# A minibinder against the acidic loops of a Nudix hydrolase

The surface we are looking at is made mostly of loops, with part of a helix and the edge of a strand beside them. It is rich in aspartate and glutamate, interrupted by prolines and glycines. It belongs to a Nudix hydrolase domain-containing protein from the Microgenomates group, and a 90-residue minibinder covered it with two helices.

Target sequence: MKSSASALICWGEKILLFHRDDIPTIPDPDCWQLPGGGIEDGETPEIAVRRELTEEVSFAPAGLKFLVELKRPDQSGLSSFVYYVQVNDEEAERFKHGPGEGQEIRFFTLDEARELKLSTGLRRRMDDGLIPLLREAMRTGKFEEVTKVLNE

Starting binder sequence: VSASSLSRQSRKILRKAYQAARYLVRAGISDPRARRYFARVFRSAVRYFEEEGFEDVARRVEADYERLGEGLGEDAERIIDDALRRYLGE

Predicted structure:
């Protein structure tokens, strides 16, 4: 098992999601999740998230910022690192699905995202109240409060 | 185009396609979930290699797609193994 790094990429009132492959041998098959993946040996979380964005969505925005490190509740000592960025229209058009992983990428409003088949972790966060906090963060540009639902 | 000249992304695309084929073989050619995944992945792979100018790879992948979609049984495993060996050294 590996620690992971993922990115909350916001464009206006939408977030970019990644549609996982539909094969039963992987975790959360056919689910939508934040773009991201496992941290490889020798990588920092930031290097890993930028590599995964390059591979999955063909663009790693320069403005990515660290948001939070979430300790996994098991005994592994592993973490999930979350980064965020708000992109402008020009940047938003640069994202293209990298077909080596996943089925597609797409921007969704938060209300649309709630209705998707989400990965286990993202579904739990949505159920725990992520959407109101994220909607406010996307409107104000201040993301600190979003971490309150991520720590649970 | 040889395996040594393929980018990391190209290699991932080929691995994904032929693993989808192996899933189709094991699930059975008539399984709708396996067939949809197989078709989607191969169509994407062919398009990618055509757009990148790797015509020989695109033609081979497309030919393998057609043969594998017809349910070749034990020949299907050989087609998959040959492709993985050719492009990925596996």
């Amino acid at each position: 098992m590996k620690s992971s790094a993922s990115a909350l990429i916001c464009w206006g009132e939408k977030i970019l999601l990644f549609h996982r492959d539909d094969i039963p041998t992987i975790p959360d098959p056919d689910c939508w999740q934040l773009p991201g993946g496992g941290i490889e040996d020798g990588e920092t979380p930031e290097i890993a998230v930028r590599r995964e964005l390059t591979e999955e969505v063909s663009f790693a925005p320069a403005g990515l910022k660290f948001l939070v490190e979430l300790k996994r509740p098991d005994q592994s000592g592993l973490s999930s690192f979350v980064y965020y960025v708000q992109v402008n229209d020009e940047e938003a058009e640069r994202f293209k699905h990298g077909p080596g992983e996943g089925q597609e990428i797409r921007f969704f409003t938060l209300d649309e995202a709630r209705e998707l088949k989400l990965s286990t972790g993202l579904r739990r966060r949505m159920d725990d109240g992520l959407i109101p906090l994220l909607r406010e963060a996307m409107r104000t540009g201040k993301f600190e409060e979003v971490t309150k639902v991520l720590n649970e | 185009v040889s395996a040594s000249s393929l980018s990391r992304q190209s290699r991932k695309i080929l691995r994904k396609a032929y693993q989808a084929a192996r899933y189709l073989v094991r699930a059975g050619i008539s399984d709708p979930r396996a067939r949809r995944y197989f078709a989607r992945v191969f169509r994407s792979a062919v398009r990618y290699f055509e757009e990148e100018g790797f015509e020989d790879v695109a033609r081979r992948v497309e030919a393998d797609y057609e043969r594998l979609g017809e349910g070749l049984g034990e020949d299907a495993e050989r087609i998959i193994d040959d492709a993985l060996r050719r492009y990925l050294g596996e």

All the structures were computed, and the effect of each substitution was inferred from how a model rated the interface, with nothing measured.

Let us get our bearings on the target. One loop carried D21, D22, I23 and P24, and another ran through P99, G100, E101 and G102 into Q103 on a strand. E40 lay in a further loop, with R51 and E55 on a helix. Each variant was made from the running best, at first the starting design, and compared with it.

## The first helix and the P99 loop

We began in the binder's first helix with I13E, which was predicted to bind worse. The isoleucine had rested against target P99, and with glutamate there, the model could not place the binder with confidence. A proline ring offers a nonpolar surface and nothing to pair with a charge, so a carboxylate was probably a poor neighbour, especially on a target already so acidic.

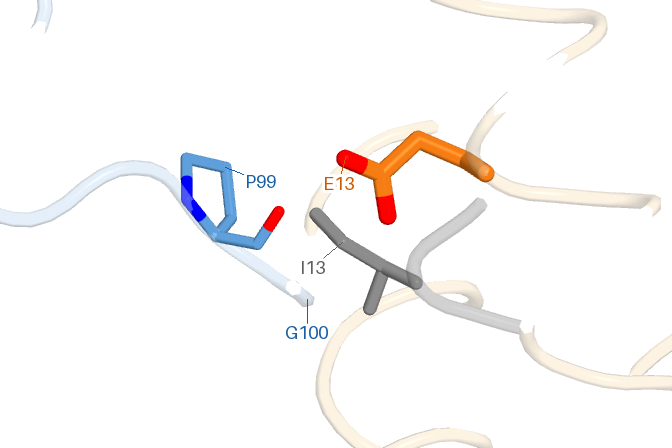
I13E beside target P99 and G100, with the old side chain in gray, the new one in orange and target residues in blue. Only one of the repeated predictions is pictured each time, with dashes for its possible hydrogen bonds; a bond that most other predictions lack is treated as absent in the text.

One turn along the helix, K16Y was predicted to be neutral. The lysine had formed a salt bridge with target D21 and hydrogen bonds to the backbone of P99 and G102. Tyrosine gave those up, but still lay against G100 and E101 and made a hydrogen bond to E101. Meanwhile binder R40 picked up the backbone of G100 and G102, so the gains may have offset the losses. We kept the lysine.

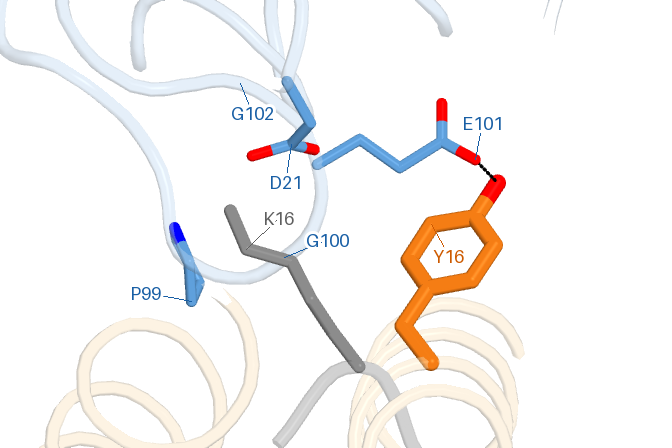
K16Y with target D21 and the loop from P99 to G102.

Back at position 13, I13A came out behind in the prediction. Where isoleucine had met target P99, alanine left the binder's placement uncertain. No charge had been introduced this time, which suggested that the position needed enough nonpolar side chain to cover the proline, and that a methyl group fell short.

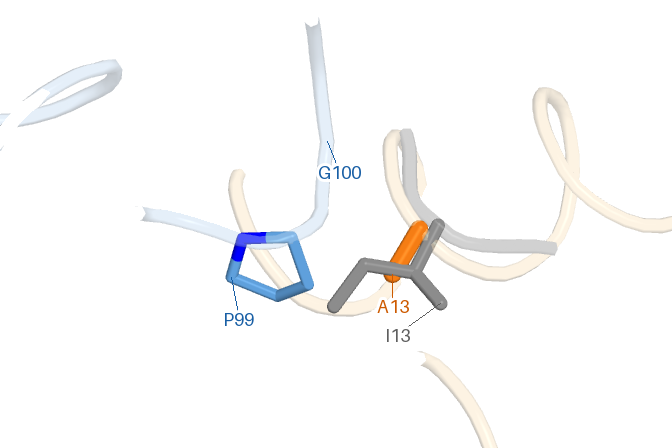
I13A next to target P99 and G100.

## The second helix, D21 and the margins

Moving to the binder's second helix, R43E left the prediction essentially unchanged. Neither side chain held a consistent contact with the target, although nearby binder R40 traded its packing against target Q103 for a hydrogen bond. Even a charge reversal seemed to matter little this far from the surface, and it was not carried forward.

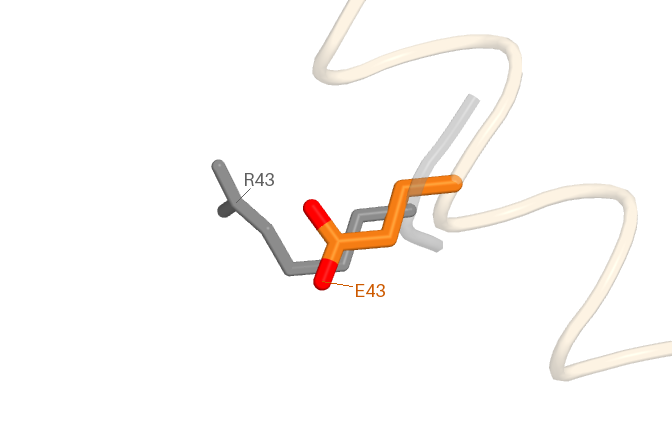
R43E, with no target residue near enough to be drawn.

With V41R, the modelled interface improved greatly. The valine had made no lasting contact with the target. Arginine reached across to form a salt bridge with D21, lay along G100 and E101, and gave a hydrogen bond to the backbone of G102. Its neighbours adjusted too: binder K16 left D21 and the P99 backbone to pair with E101, and binder S44 settled against P99.

Think about what arginine offers here: a long, flexible stem, ending in a positive group with several hydrogen-bond donors. That plausibly let one residue engage both target loops. This variant became the running best.

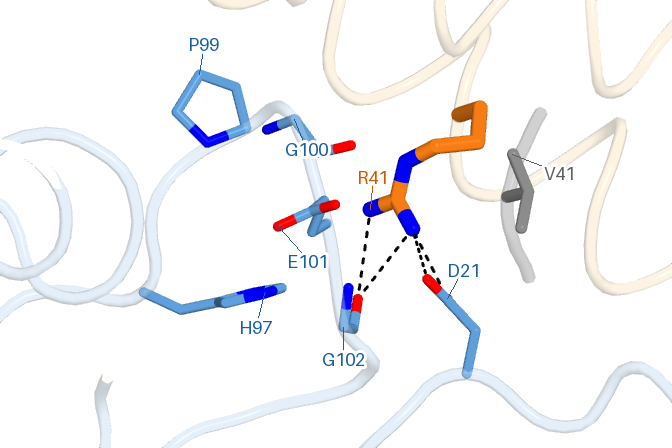
V41R among target D21, H97 and the loop from P99 to G102.

Y18R, in the first helix, was predicted to be deleterious. Neither tyrosine nor arginine engaged the target consistently, so the contacts did not explain the result. An effect on the binder's own fold was possible, but that is a guess.

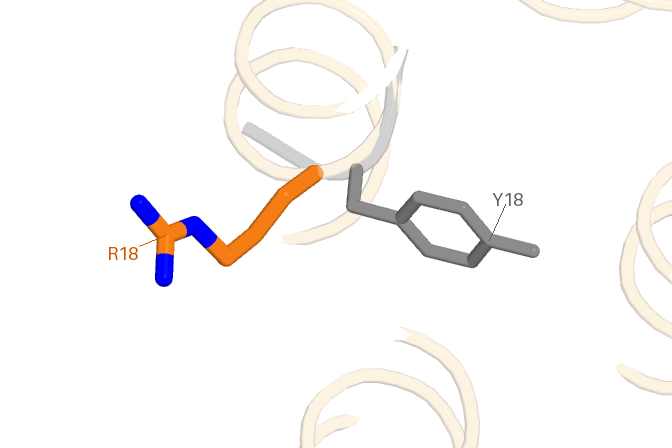
Y18R, where no target residue lies close enough to appear.

Next came R41Y, which the model judged far less likely to bind. The arginine's links to target D21 and the G100 to G102 stretch gave way to a complex with no reliable arrangement. Tyrosine is large and can donate a hydrogen bond, but its rigid, uncharged ring apparently could not stand in for arginine.

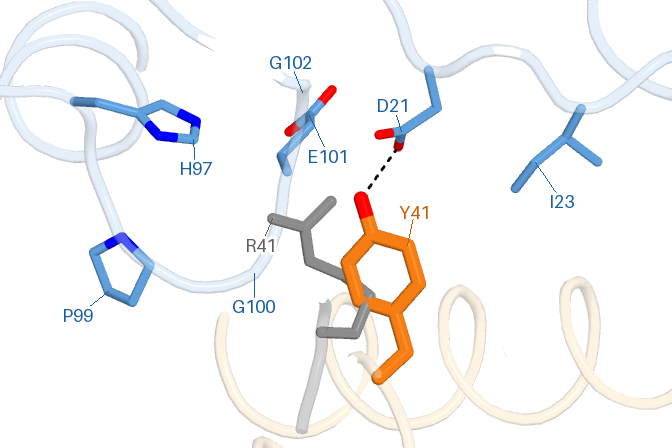
R41Y with target D21, I23, H97 and the P99 to G102 loop.

R41L fell far behind in the prediction as well, and again the model found no convincing placement. Leucine has neither a charge for target D21 nor a side-chain donor for the G102 backbone. Simply filling the space with something nonpolar did not seem to be enough, so the arginine stayed.

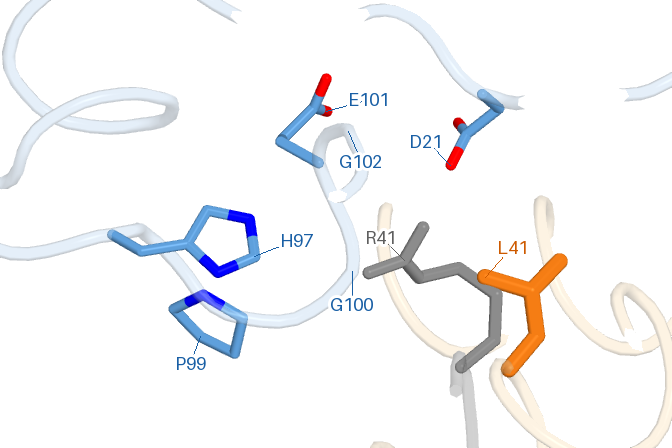
R41L facing target D21, H97 and residues P99 to G102.

## Around P99

A turn further along the second helix, S44L was predicted to bind much worse. Serine had sat snugly against target P99, whereas leucine only grazed it, and binder R41 lost its packing against E101. You might expect leucine to suit a proline, but the likely reading is that the gap was too narrow and the extra bulk disturbed the fit.

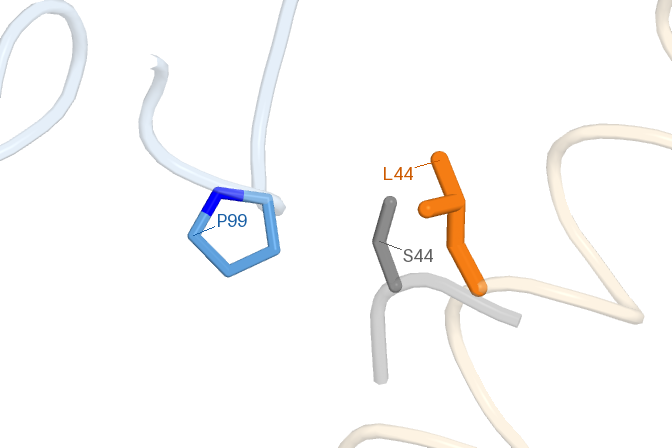
S44L beside target P99.

In the first helix, I13V came out ahead in the prediction. Valine kept the isoleucine's contact with target P99, and the surroundings shifted. Binder Q9 now touched P99, binder R33 met I23, and binder S44 exchanged its packing against P99 for a hydrogen bond to that residue's backbone.

Valine is branched and nonpolar like isoleucine, but one carbon smaller. Taken with the alanine and glutamate variants, this suggested a narrow preference: enough hydrocarbon to cover the proline, yet compact enough to let the neighbours settle. I13V joined V41R in the running best.

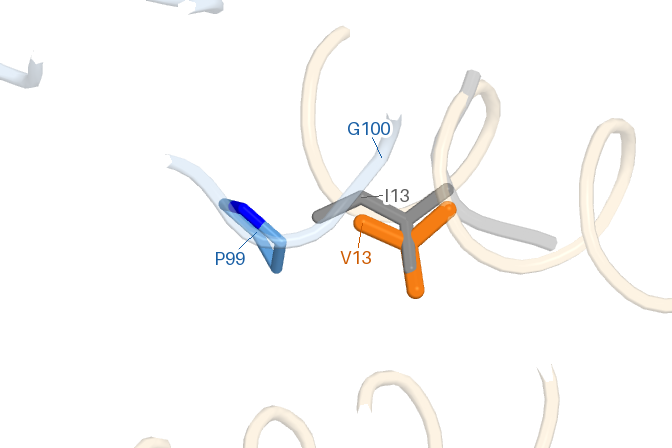
I13V against target P99, with G100 alongside.

## The flanks at E55 and Q103

With R8F, near the start of the first helix, the modelled interface deteriorated sharply. Arginine had formed salt bridges with target E40 and E55, despite lying near the like-charged R51. Phenylalanine merely brushed E55, and binder R33 lost touch with I23. The attraction to the glutamates had presumably outweighed any repulsion from R51, and an aromatic ring could not replace it.

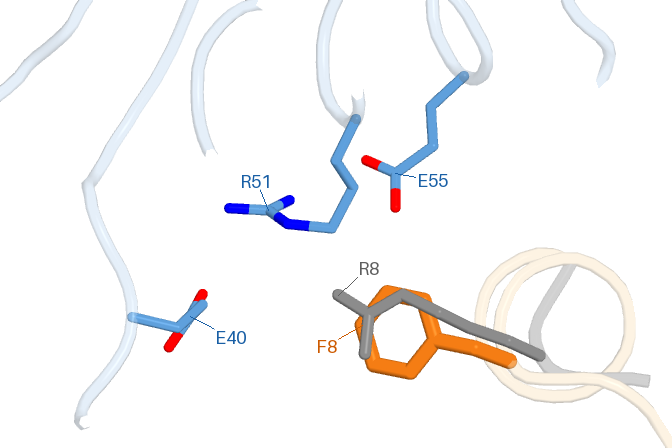
R8F with target E40, R51 and E55.

On the second helix, R40Y was also predicted to be strongly deleterious. The arginine had leaned on target Q103 and hydrogen-bonded to it, and with tyrosine the model lost confidence in where the binder sat. A flexible donor may fit that polar edge better than a stiff ring, although this variant could not separate shape from charge.

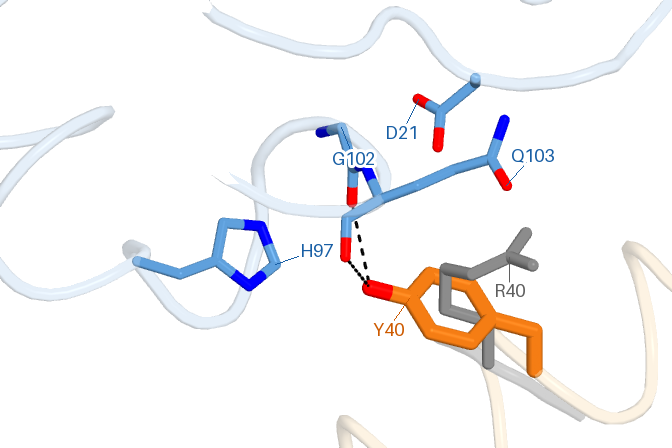
R40Y near target D21, H97, G102 and Q103.

Then came Q9L, in the first helix, and it was predicted to bind better. Leucine touched the same target residues as glutamine, E55 and P99, while binder R8 gained packing against R51. The glutamine had shown no hydrogen bond to the target, so a nonpolar group probably sat more comfortably between the proline ring and the glutamate's hydrocarbon stem. We carried Q9L forward in the running best.

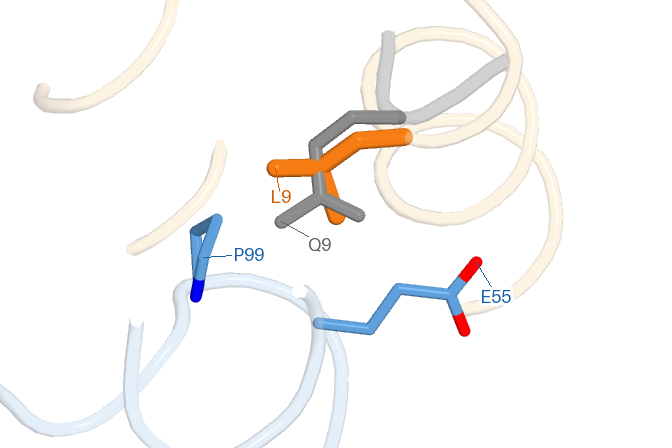
Q9L between target E55 and P99.

## The second helix across both loops

R41V restored the original residue in this newer background, and it came out far behind in the prediction. The arginine's contacts with target D21, G100, E101 and G102 vanished, and valine made no persistent ones of its own. Binder K16 swung from E101 back to D21 and the G102 backbone, and binder Y37 hydrogen-bonded to D21, but L9 lost target E55 and R33 lost I23. Evidently the substitutions at positions 9 and 13 had not made the arginine dispensable.

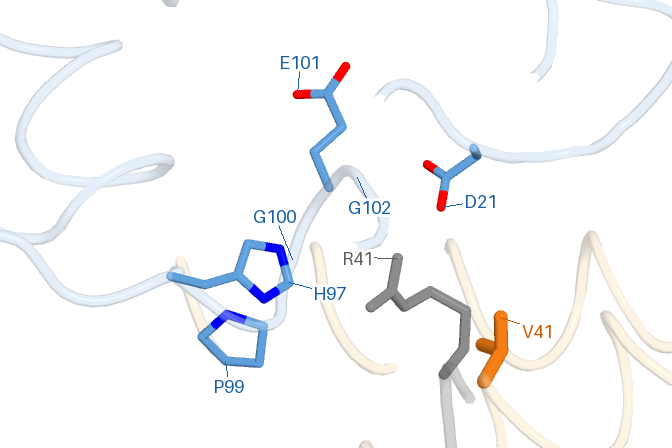
R41V opposite target D21, H97 and the P99 to G102 loop.

By the model, S44Y was far less likely to bind. Serine had been hydrogen-bonding to the backbone of target P99, and tyrosine yielded no dependable complex. It also has a hydroxyl, but carries it at the far end of a ring. As with leucine, crowding was the likely cause.

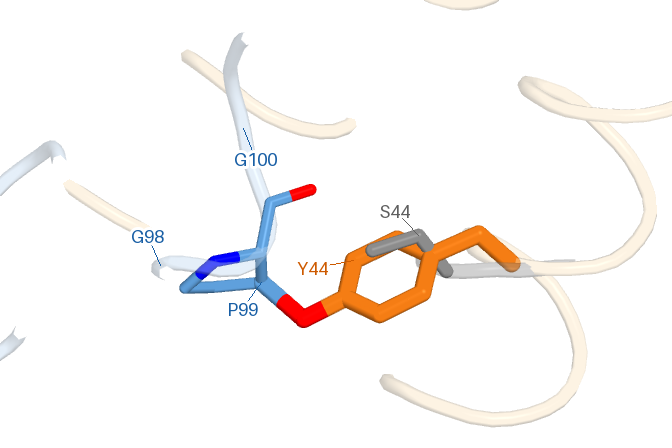
S44Y beside target G98, P99 and G100.

At the near end of the second helix, R33F was predicted to bind worse. Arginine had lain along target D22, I23 and P24 and formed a salt bridge with D22. Phenylalanine still touched D22 and P24, but lost both I23 and the charge pair. Binder R40 gained a salt bridge to D21, and S44 packed against P99, apparently without making up the difference. The arginine was retained.

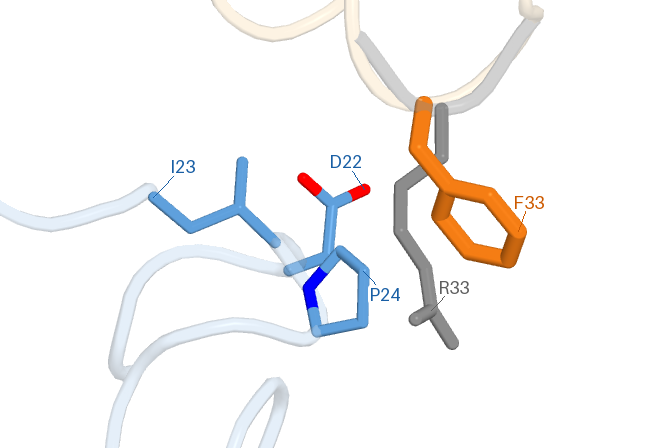
R33F with target D22, I23 and P24.

## What the target wants

The best design overall combined Q9L, I13V and V41R. It was predicted to bind far better than the start, with a confidently modelled interface.

Final binder sequence: VSASSLSRLSRKVLRKAYQAARYLVRAGISDPRARRYFARRFRSAVRYFEEEGFEDVARRVEADYERLGEGLGEDAERIIDDALRRYLGE

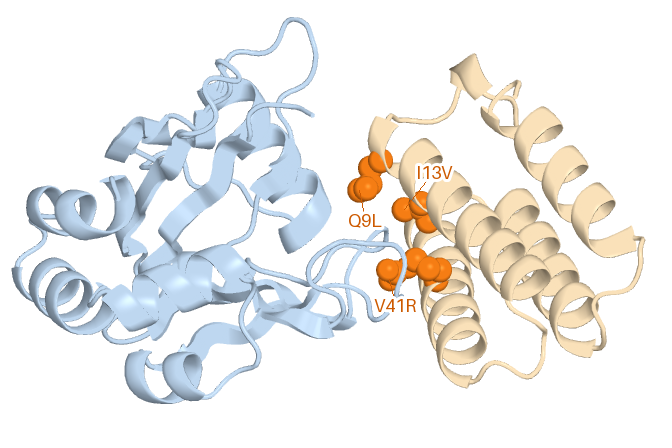
The whole final complex, with the target in pale blue, the binder in pale orange and the side chains that differ from the start as orange spheres.

So what should you take away? First, the predictions favored long, positive side chains along the acidic and polar surface. Binder R41 was the clearest case, joining target D21 to the G100 to G102 stretch. Binder R8 served target E40 and E55, R33 served D22, and R40 served Q103. Aromatic replacements fared worse at all these positions, as did leucine and valine at 41.

Second, they favored a close, carefully sized fit around target P99, with leucine at binder position 9, valine at 13 and a small serine at 44. The things to avoid were a negative charge or too little side chain at 13, and bulk at 44.

Binder positions 16 and 43 tolerated the substitutions tried, while position 18 showed that a residue away from the target could still affect the prediction. Binder K12, Y23, R36, Y37 and Y48 also touched the target in the final model, but were never varied, so their preferences remain open.